Nanobody design against a Flavobacteriales carboxypeptidase regulatory-like domain

The surface covered by the binder was a stretch of beta strands bearing tyrosines, small polar residues and a few charges, flanked by one loop with an aspartate and another with a cysteine and a proline. It belonged to a carboxypeptidase regulatory-like domain-containing protein from a Flavobacteriales bacterium, and the sequence used may be one domain of that protein. None of these binders was made or assayed, so every structure and outcome here is a computed prediction.

Target: MIGQPLKQNTMMKMRTGSVLTLLAAALLWGCTKEAGDGGKAEITGTVLRQDVNAGGSPLGAPYPFQEARVYIVYGDHATYDDDIRTGPDGKYSFRWLRKGDYTLYTYSECNCPGKTEALSAKVTVGDNKDVVTVPVFTALNY

Starting nanobody: DVQLQASGGGSVQAGGSLRLSCVASQNVFVNWLSGWYRQVPGSQRERVALITRTSIMYAGSVEGRFTISRDNAKNSIYLQMNNLKPEDSAVYYCRAENGEVYWGQGTQVTVSS

In silico complex, binder last:
Amino acid sequence: MIGQPLKQNTMMKMRTGSVLTLLAAALLWGCTKEAGDGGKAEITGTVLRQDVNAGGSPLGAPYPFQEARVYIVYGDHATYDDDIRTGPDGKYSFRWLRKGDYTLYTYSECNCPGKTEALSAKVTVGDNKDVVTVPVFTALNY
Amino acid sequence: DVQLQASGGGSVQAGGSLRLSCVASQNVFVNWLSGWYRQVPGSQRERVALITRTSIMYAGSVEGRFTISRDNAKNSIYLQMNNLKPEDSAVYYCRAENGEVYWGQGTQVTVSS
Repeated sequence: MIGQPLKQNTMMKMRTGSVLTLLAAALLWGCTKEAGDGGKAEITGTVLRQDVNAGGSPLGAPYPFQEARVYIVYGDHATYDDDIRTGPDGKYSFRWLRKGDYTLYTYSECNCPGKTEALSAKVTVGDNKDVVTVPVFTALNY
Repeated sequence: DVQLQASGGGSVQAGGSLRLSCVASQNVFVNWLSGWYRQVPGSQRERVALITRTSIMYAGSVEGRFTISRDNAKNSIYLQMNNLKPEDSAVYYCRAENGEVYWGQGTQVTVSS
């Protein structure tokens, strides 16, 4: 009679629930550990400047490198995804990051072909709310 | 004004090896942000391996199987690819960056099951 769709709904509920569970599980397995925007994690660090003579020997102590340009690469992207300038204390911060792997780099002068070189570091964010500190970059100034 | 020339691609069975070479017109690989990248049709180019004066980094999918190296006397970097898998099939490019970015032409790598 009119209540007969309930038996089909019960069978559909069982089958629908099983299919939905399997699809949801598959989707969850495919969506983990993608570096990028959309988290609450932060990567922070410091850039120092070291004055050197022509032979590369230090002239005085290193000091904060204000307005150094720092680049970030999300995961294995071919090009940098964002960049920032350091503050008066030489510090920088990239915020709202997801867990995953990142590459940080900045440029230093060198006595080398092209007169500049990249200083780089790989960092891993293990939790979407971690604060990860990059090893200090010390850029030379000839 | 920097020119990069990649070579060494080819076809190989799964589990095989290939060695890619990239020669630069200037001695840039000593200290420039350099490396190997790959692209599957319809996807964005992705980093495979990175080399600087002091460091080497690999994509997780290739770590332990691929080795980047350089020979400064030949203005060259290399990618030794061991234990190749079908998912490693792509066009491979070398790249160098020092303010500006320079790309080599691609070399095709095809890995059969």

Numbering runs sequentially along each chain and follows no antibody scheme. In the starting model, the binder's CDR1 placed N31 against target C112 and P113, and L33 against target Y105 and A118. In CDR2, R53 formed a salt bridge with target E117, while S55 and M57 lay along the strand from target S120 to K122. In CDR3, E97, N98 and G99 hydrogen-bonded to target Y105, Y107 and T116. Framework residues Y37, R45 and R47 met the target loop from G75 to A78. Each candidate was built on the running best and compared with it.

Consider R95K, in CDR3, which was predicted to improve binding. The arginine had only grazed target A78 and T79, whereas the lysine hydrogen-bonded to the backbone of A78. Its compact amine probably reached that backbone more easily than the broad guanidinium group could, while keeping the positive charge. This candidate became the running best.

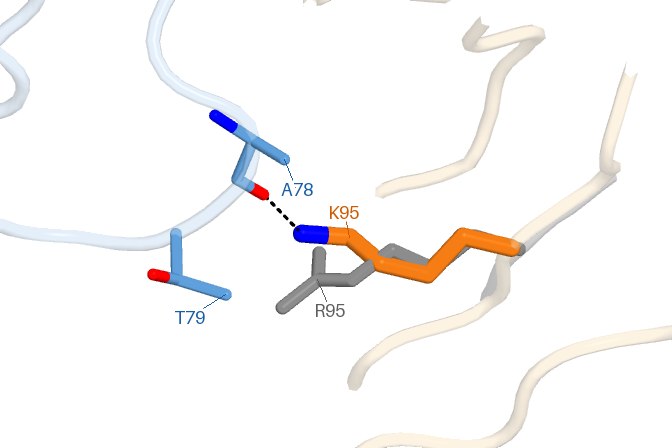
R95K beside target A78 and T79, with the old side chain in gray, the new one in orange and target residues in blue. Throughout, dashed lines are the polar contacts of just the one model drawn; a bond that most other predictions lack is treated as absent in the text.

Put simply, N31F in CDR1 left the modelled binder sticking about as tightly as before. The asparagine had rested on target C112 and hydrogen-bonded to the backbone of P113 and T116. Phenylalanine gave up those bonds and lay against C112, P113 and E117, while binder N98 lost its bond to the T116 backbone. The added packing seemed to offset the polar losses, and the running best was unchanged.

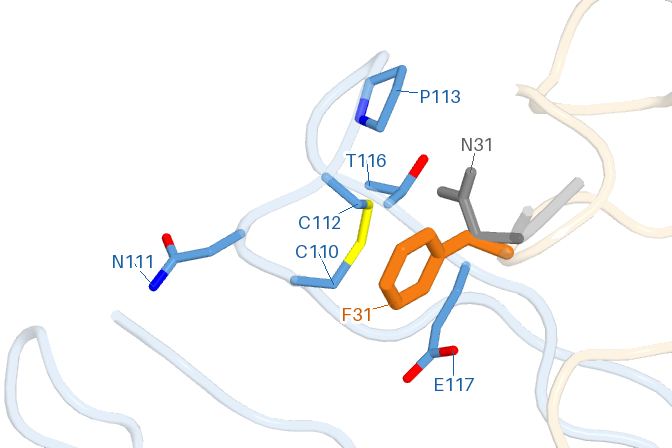
N31F beside target C112, P113, T116 and E117.

For the N98D variant, in CDR3, predicted binding deteriorated sharply. The asparagine had sat against target T116, hydrogen-bonding to both its side chain and its backbone. With aspartate, no reliable binding pose emerged. Aspartate has nearly the same shape, so the likely causes were the loss of the amide's donor group and a new negative charge near target E117. N98 stayed.

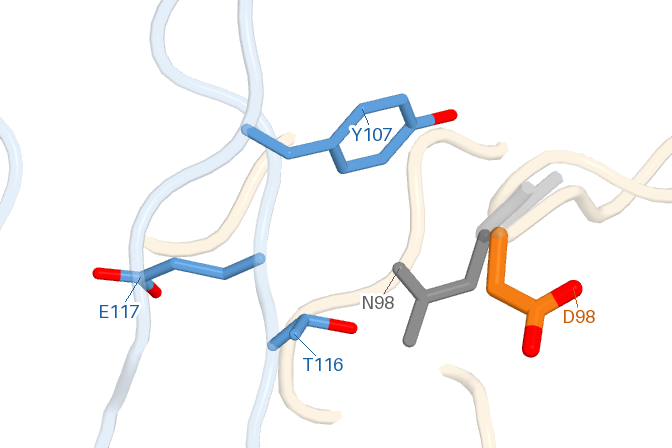
N98D, overlaid on the earlier design's pose, near target Y107, T116 and E117.

Of the two, the running best and the G99S variant, the better predicted binder was the running best. This CDR3 glycine had hydrogen-bonded through its backbone to target Y107, and serine kept no lasting contact with the target. The small polar side chain may have shifted the loop without offering anything in return.

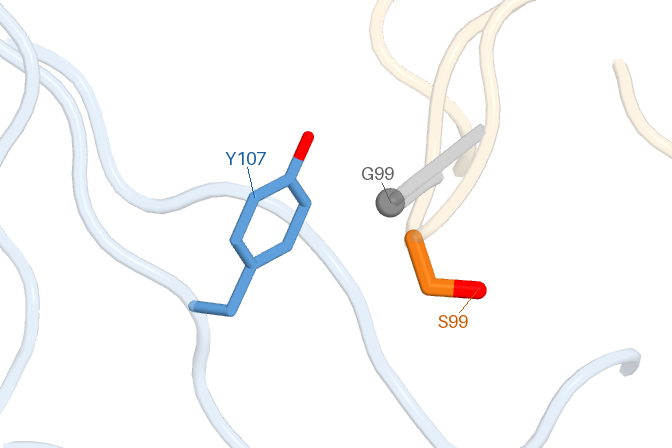
G99S beside target Y107.

Consider S55L, in CDR2, which was computed to strengthen binding. In the running best, the serine had only a faint contact with target S120. Leucine settled against that residue, although binder M57 drew away from S120 and A121. A larger nonpolar side chain apparently covered this part of the strand well enough to outweigh the loss. L55 was carried forward alongside K95.

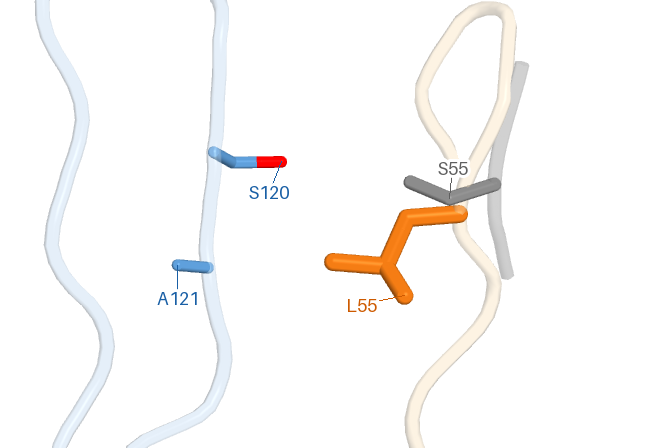
S55L beside target S120 and A121.

Put simply, R53L in CDR2 together with N98D in CDR3 made the binder stick far less tightly in the prediction. The pair removed both the salt bridge to target E117 and the amide that bonded to target T116, and the complex could not be placed with confidence. N98D had done as much by itself, so the candidate said little about R53L. Neither mutation was kept.

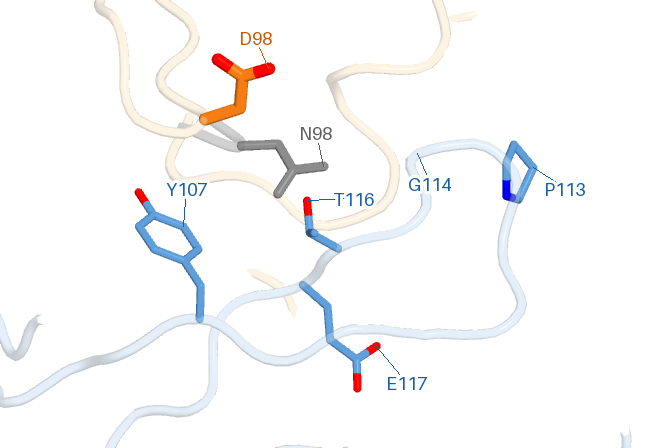
N98D near target Y107, P113, G114, T116 and E117.

For the N98L variant, expected binding fell steeply. Leucine did find a place against target Y107, T116 and E117, but it could not reproduce the asparagine's hydrogen bonds to T116, and binder E97 lost its bond to Y107. Taken with the aspartate result, this suggested that the position needed a neutral hydrogen-bonding group and that filling the space was not enough. The mutation was dropped.

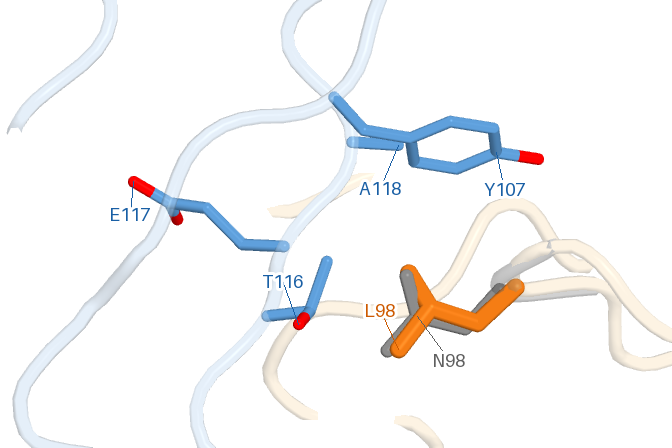
N98L, with the old binder overlaid on the new pose, near target Y107, T116, E117 and A118.

Of the two, the running best and the variant carrying N31Y and L55T, neither was clearly the better predicted binder. Tyrosine behaved much as phenylalanine had, trading backbone hydrogen bonds for contact with target C112, P113 and E117, and binder N98 again lost its bond to the T116 backbone. Threonine scarcely reached target S120. Meanwhile, binder W32 came to rest on target P113 and binder M57 returned to target A121. Gains and losses may have cancelled, but the two effects could not be separated, and the running best stood.

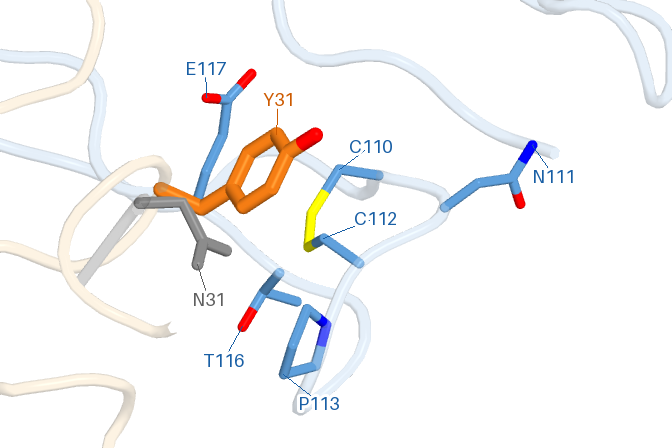
N31Y beside target C112, P113, T116 and E117.

Consider L55A, which was predicted to weaken binding. Leucine had lain against target S120, while alanine made no consistent contact. A methyl group was presumably too short to span the gap from CDR2 to the strand, so L55 remained.

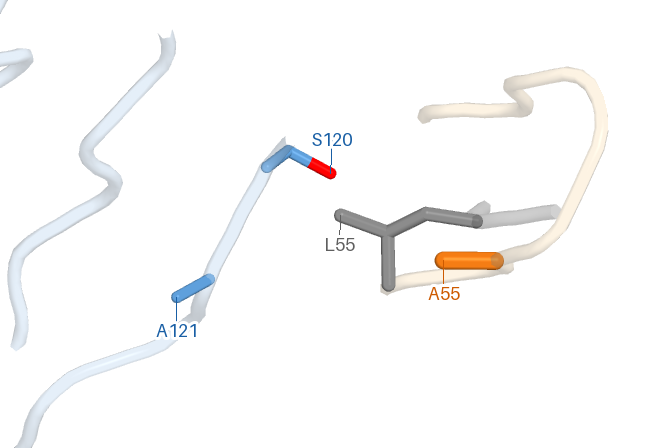
L55A beside target S120 and A121.

Put simply, L50P in CDR2 made the modelled binder hold on much more weakly. The leucine had only brushed target T103, and proline had no stable contact. Elsewhere, binder L33 left target A118 and binder M57 left T103, although binder R45 gained a backbone hydrogen bond with A78. The direct loss was too small to explain the result. More likely, proline, with its constrained ring and missing backbone NH, distorted the structure supporting CDR2. It was not retained.

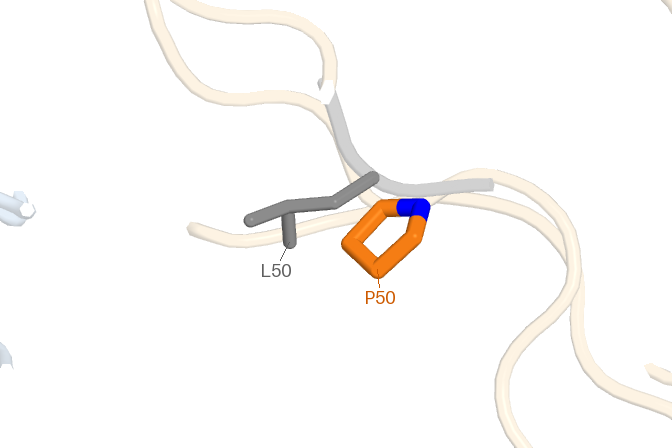
L50P, with the old binder overlaid on the new pose and no target residue near enough to be drawn.

For the L55K variant, computed binding declined. Lysine replaced the leucine's packing against target S120 with a hydrogen bond to that residue's backbone. The bond was apparently worth less than the nonpolar contact, perhaps because a charged amine is costly to take out of water and target K122 lay nearby. Leucine kept its place.

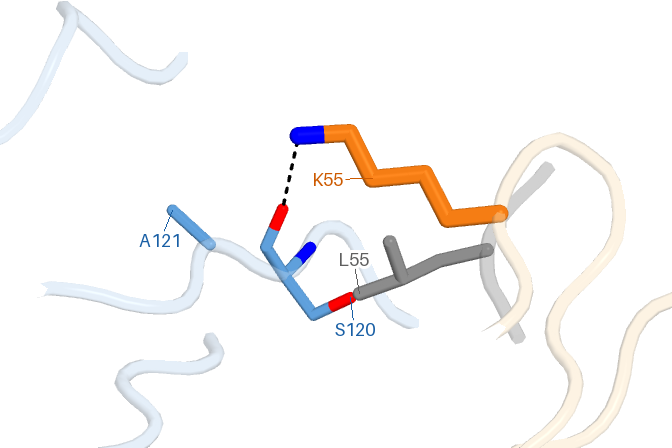
L55K beside target S120 and A121.

Of the two, the running best and the variant with W32R and R53N, the running best was by far the better predicted binder. In CDR1, the tryptophan had only skimmed target P113 and G114, and arginine did little more. In CDR2, asparagine reduced the salt bridge and packing at target E117 to a hydrogen bond. Binder N31 exchanged its bonds to the P113 and T116 backbone for one with A118, binder T52 and T54 gained bonds to target S120, and binder M57 left T103. Losing the charge pair was a plausible cause, as was losing the tryptophan's support of CDR1, but neither mutation was tried alone.

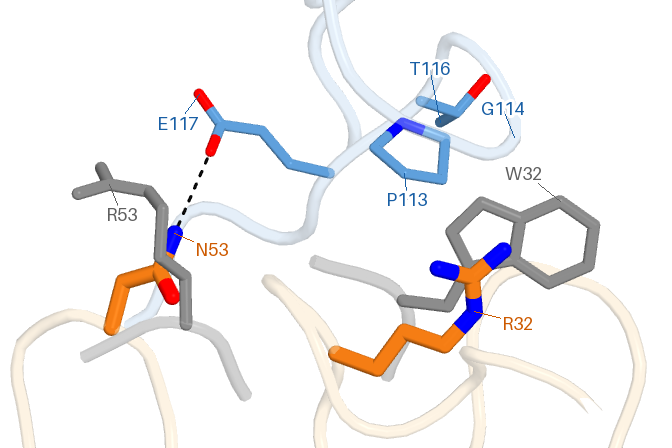
W32R and R53N near target P113, G114, T116 and E117.

Consider N27Q, in CDR1, which left predicted binding about where it was. The longer glutamine turned a glancing contact with target P113 into packing. A flexible polar side chain at the rim of the site probably gained little from this, and the mutation was not adopted.

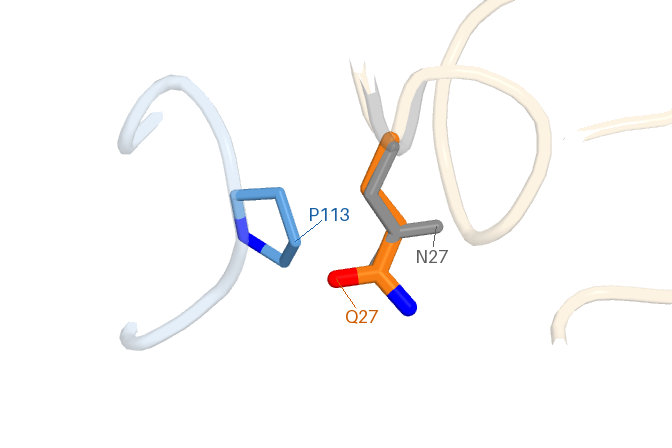
N27Q beside target P113.

Put simply, N98K with G99L was expected to make the binder stick far less tightly. These neighbouring CDR3 residues had hydrogen-bonded to target T116 and Y107 respectively, and with both replaced no dependable pose was found. The earlier results at position 98 made the loss of asparagine the likelier cause, although the leucine may have contributed. Both mutations were set aside.

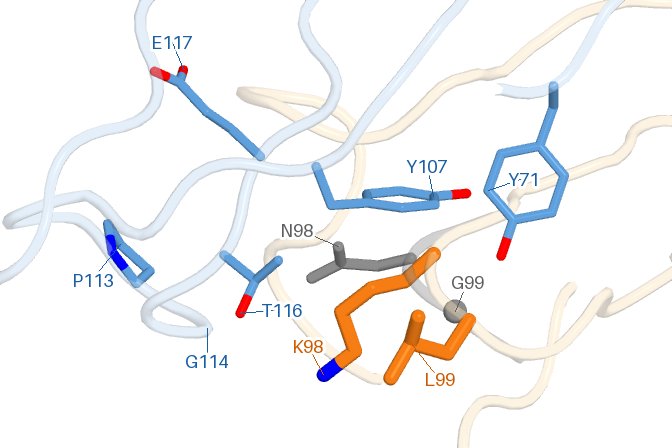
N98K and G99L near target Y107, T116 and E117.

For the variant combining N31F and G99K, predicted binding improved. Phenylalanine again lay against target C112, P113 and E117, and its backbone now hydrogen-bonded to that of A118. Lysine preserved the backbone bond to target Y107 and also packed against it, which showed that glycine was not essential there. Binder W32 gained contact with target P113, T52 a bond to S120, and L55 contact with A121. In exchange, binder L33 left target A118, R53 stopped packing against E117, and E97 lost its bond to Y107. N31F alone had been neutral on an earlier design and G99K was never tried alone, so the credit belonged to the pair. Both entered the running best.

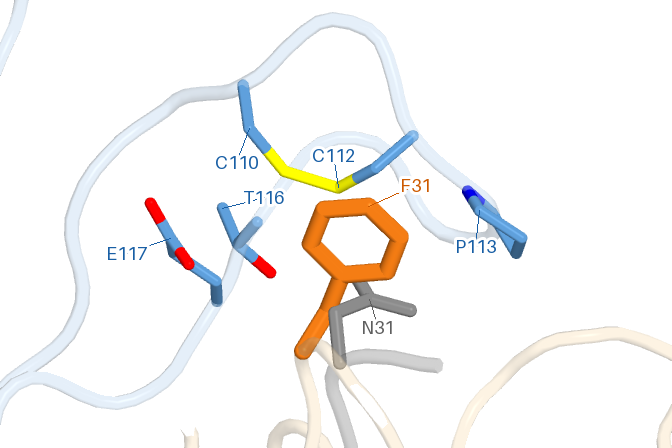
N31F beside target C112, P113, T116 and E117.

Of the two, the running best and the K95W variant, the much stronger predicted binder was the running best. Tryptophan lost the lysine's hydrogen bond to the backbone of target A78 and found no lasting contact of its own. Binder R45 also left A78, and binder R47 lost its salt bridge with target D76 and its bond to T103. New contacts from binder Q26, W32 and L33 did not compensate. The bulky ring probably pushed the framework away from this target loop.

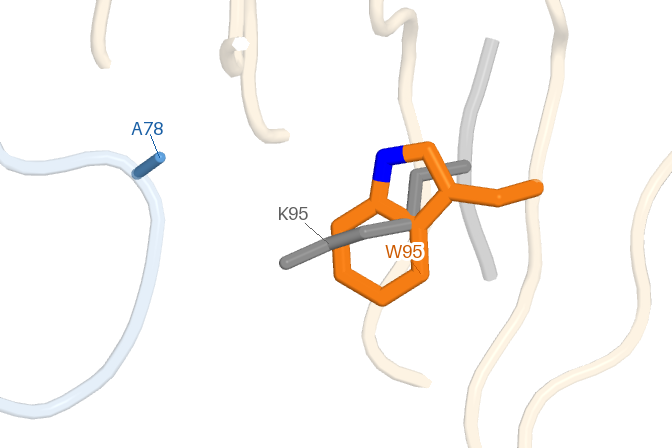
K95W beside target A78.

Consider L55A on this newer running best, where it was again predicted to weaken binding. Leucine by then stretched across target S120, A121 and K122, and alanine held none of these contacts. The backbone bond between binder F31 and target A118 disappeared too, as did the bond from binder T52 to target S120. This suggested that the leucine also helped to seat the neighbouring loops, and it was kept.

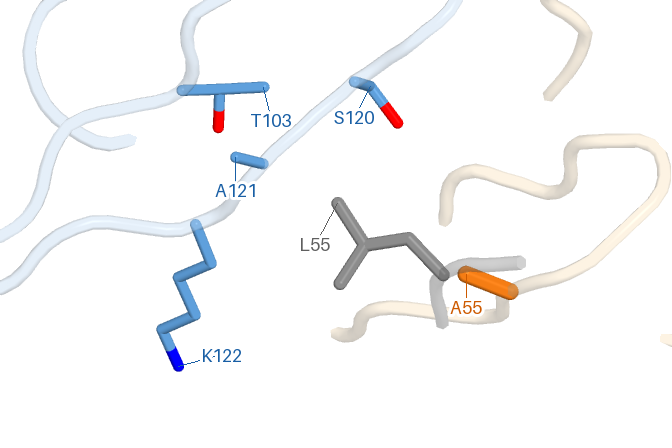
L55A near target T103, S120, A121 and K122.

The best design overall carried N31F, S55L, R95K and G99K. It was predicted to bind far better than the starting nanobody, and its interface was modelled with confidence.

Final nanobody: DVQLQASGGGSVQAGGSLRLSCVASQNVFVFWLSGWYRQVPGSQRERVALITRTLIMYAGSVEGRFTISRDNAKNSIYLQMNNLKPEDSAVYYCKAENKEVYWGQGTQVTVSS

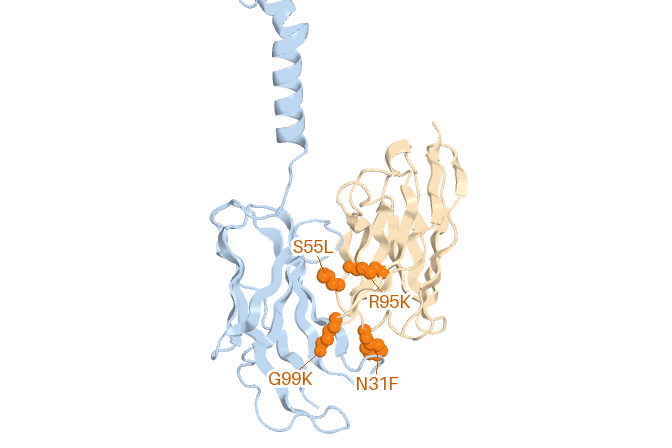
The whole final complex, with the target in pale blue, the binder in pale orange and the side chains that differ from the start as orange spheres.

Across the middle of the site, the predictions favored a neutral amide at binder position 98, hydrogen-bonded to target T116. Every candidate that replaced this asparagine fared far worse. Beside it, binder L33 and E97 engaged target Y105, though neither was varied. Lysine at position 99, lying against target Y107, was favored together with phenylalanine at position 31, which covered target C112, P113 and E117. Serine at 99 was disfavored, and the aromatic ring at 31 brought no gain by itself.

At the target's A78 loop, the predictions favored lysine at binder position 95 over arginine and strongly disfavored tryptophan, which cost framework R47 its salt bridge with target D76. Along target S120 to K122, they favored leucine's nonpolar bulk at position 55 over serine, alanine or lysine. They also supported keeping W32 and the R53 salt bridge to target E117, with less certainty because those residues were changed only in pairs of mutations. Proline at position 50 was best avoided, as was giving up the hydrogen bond to target T116 for more nonpolar contact.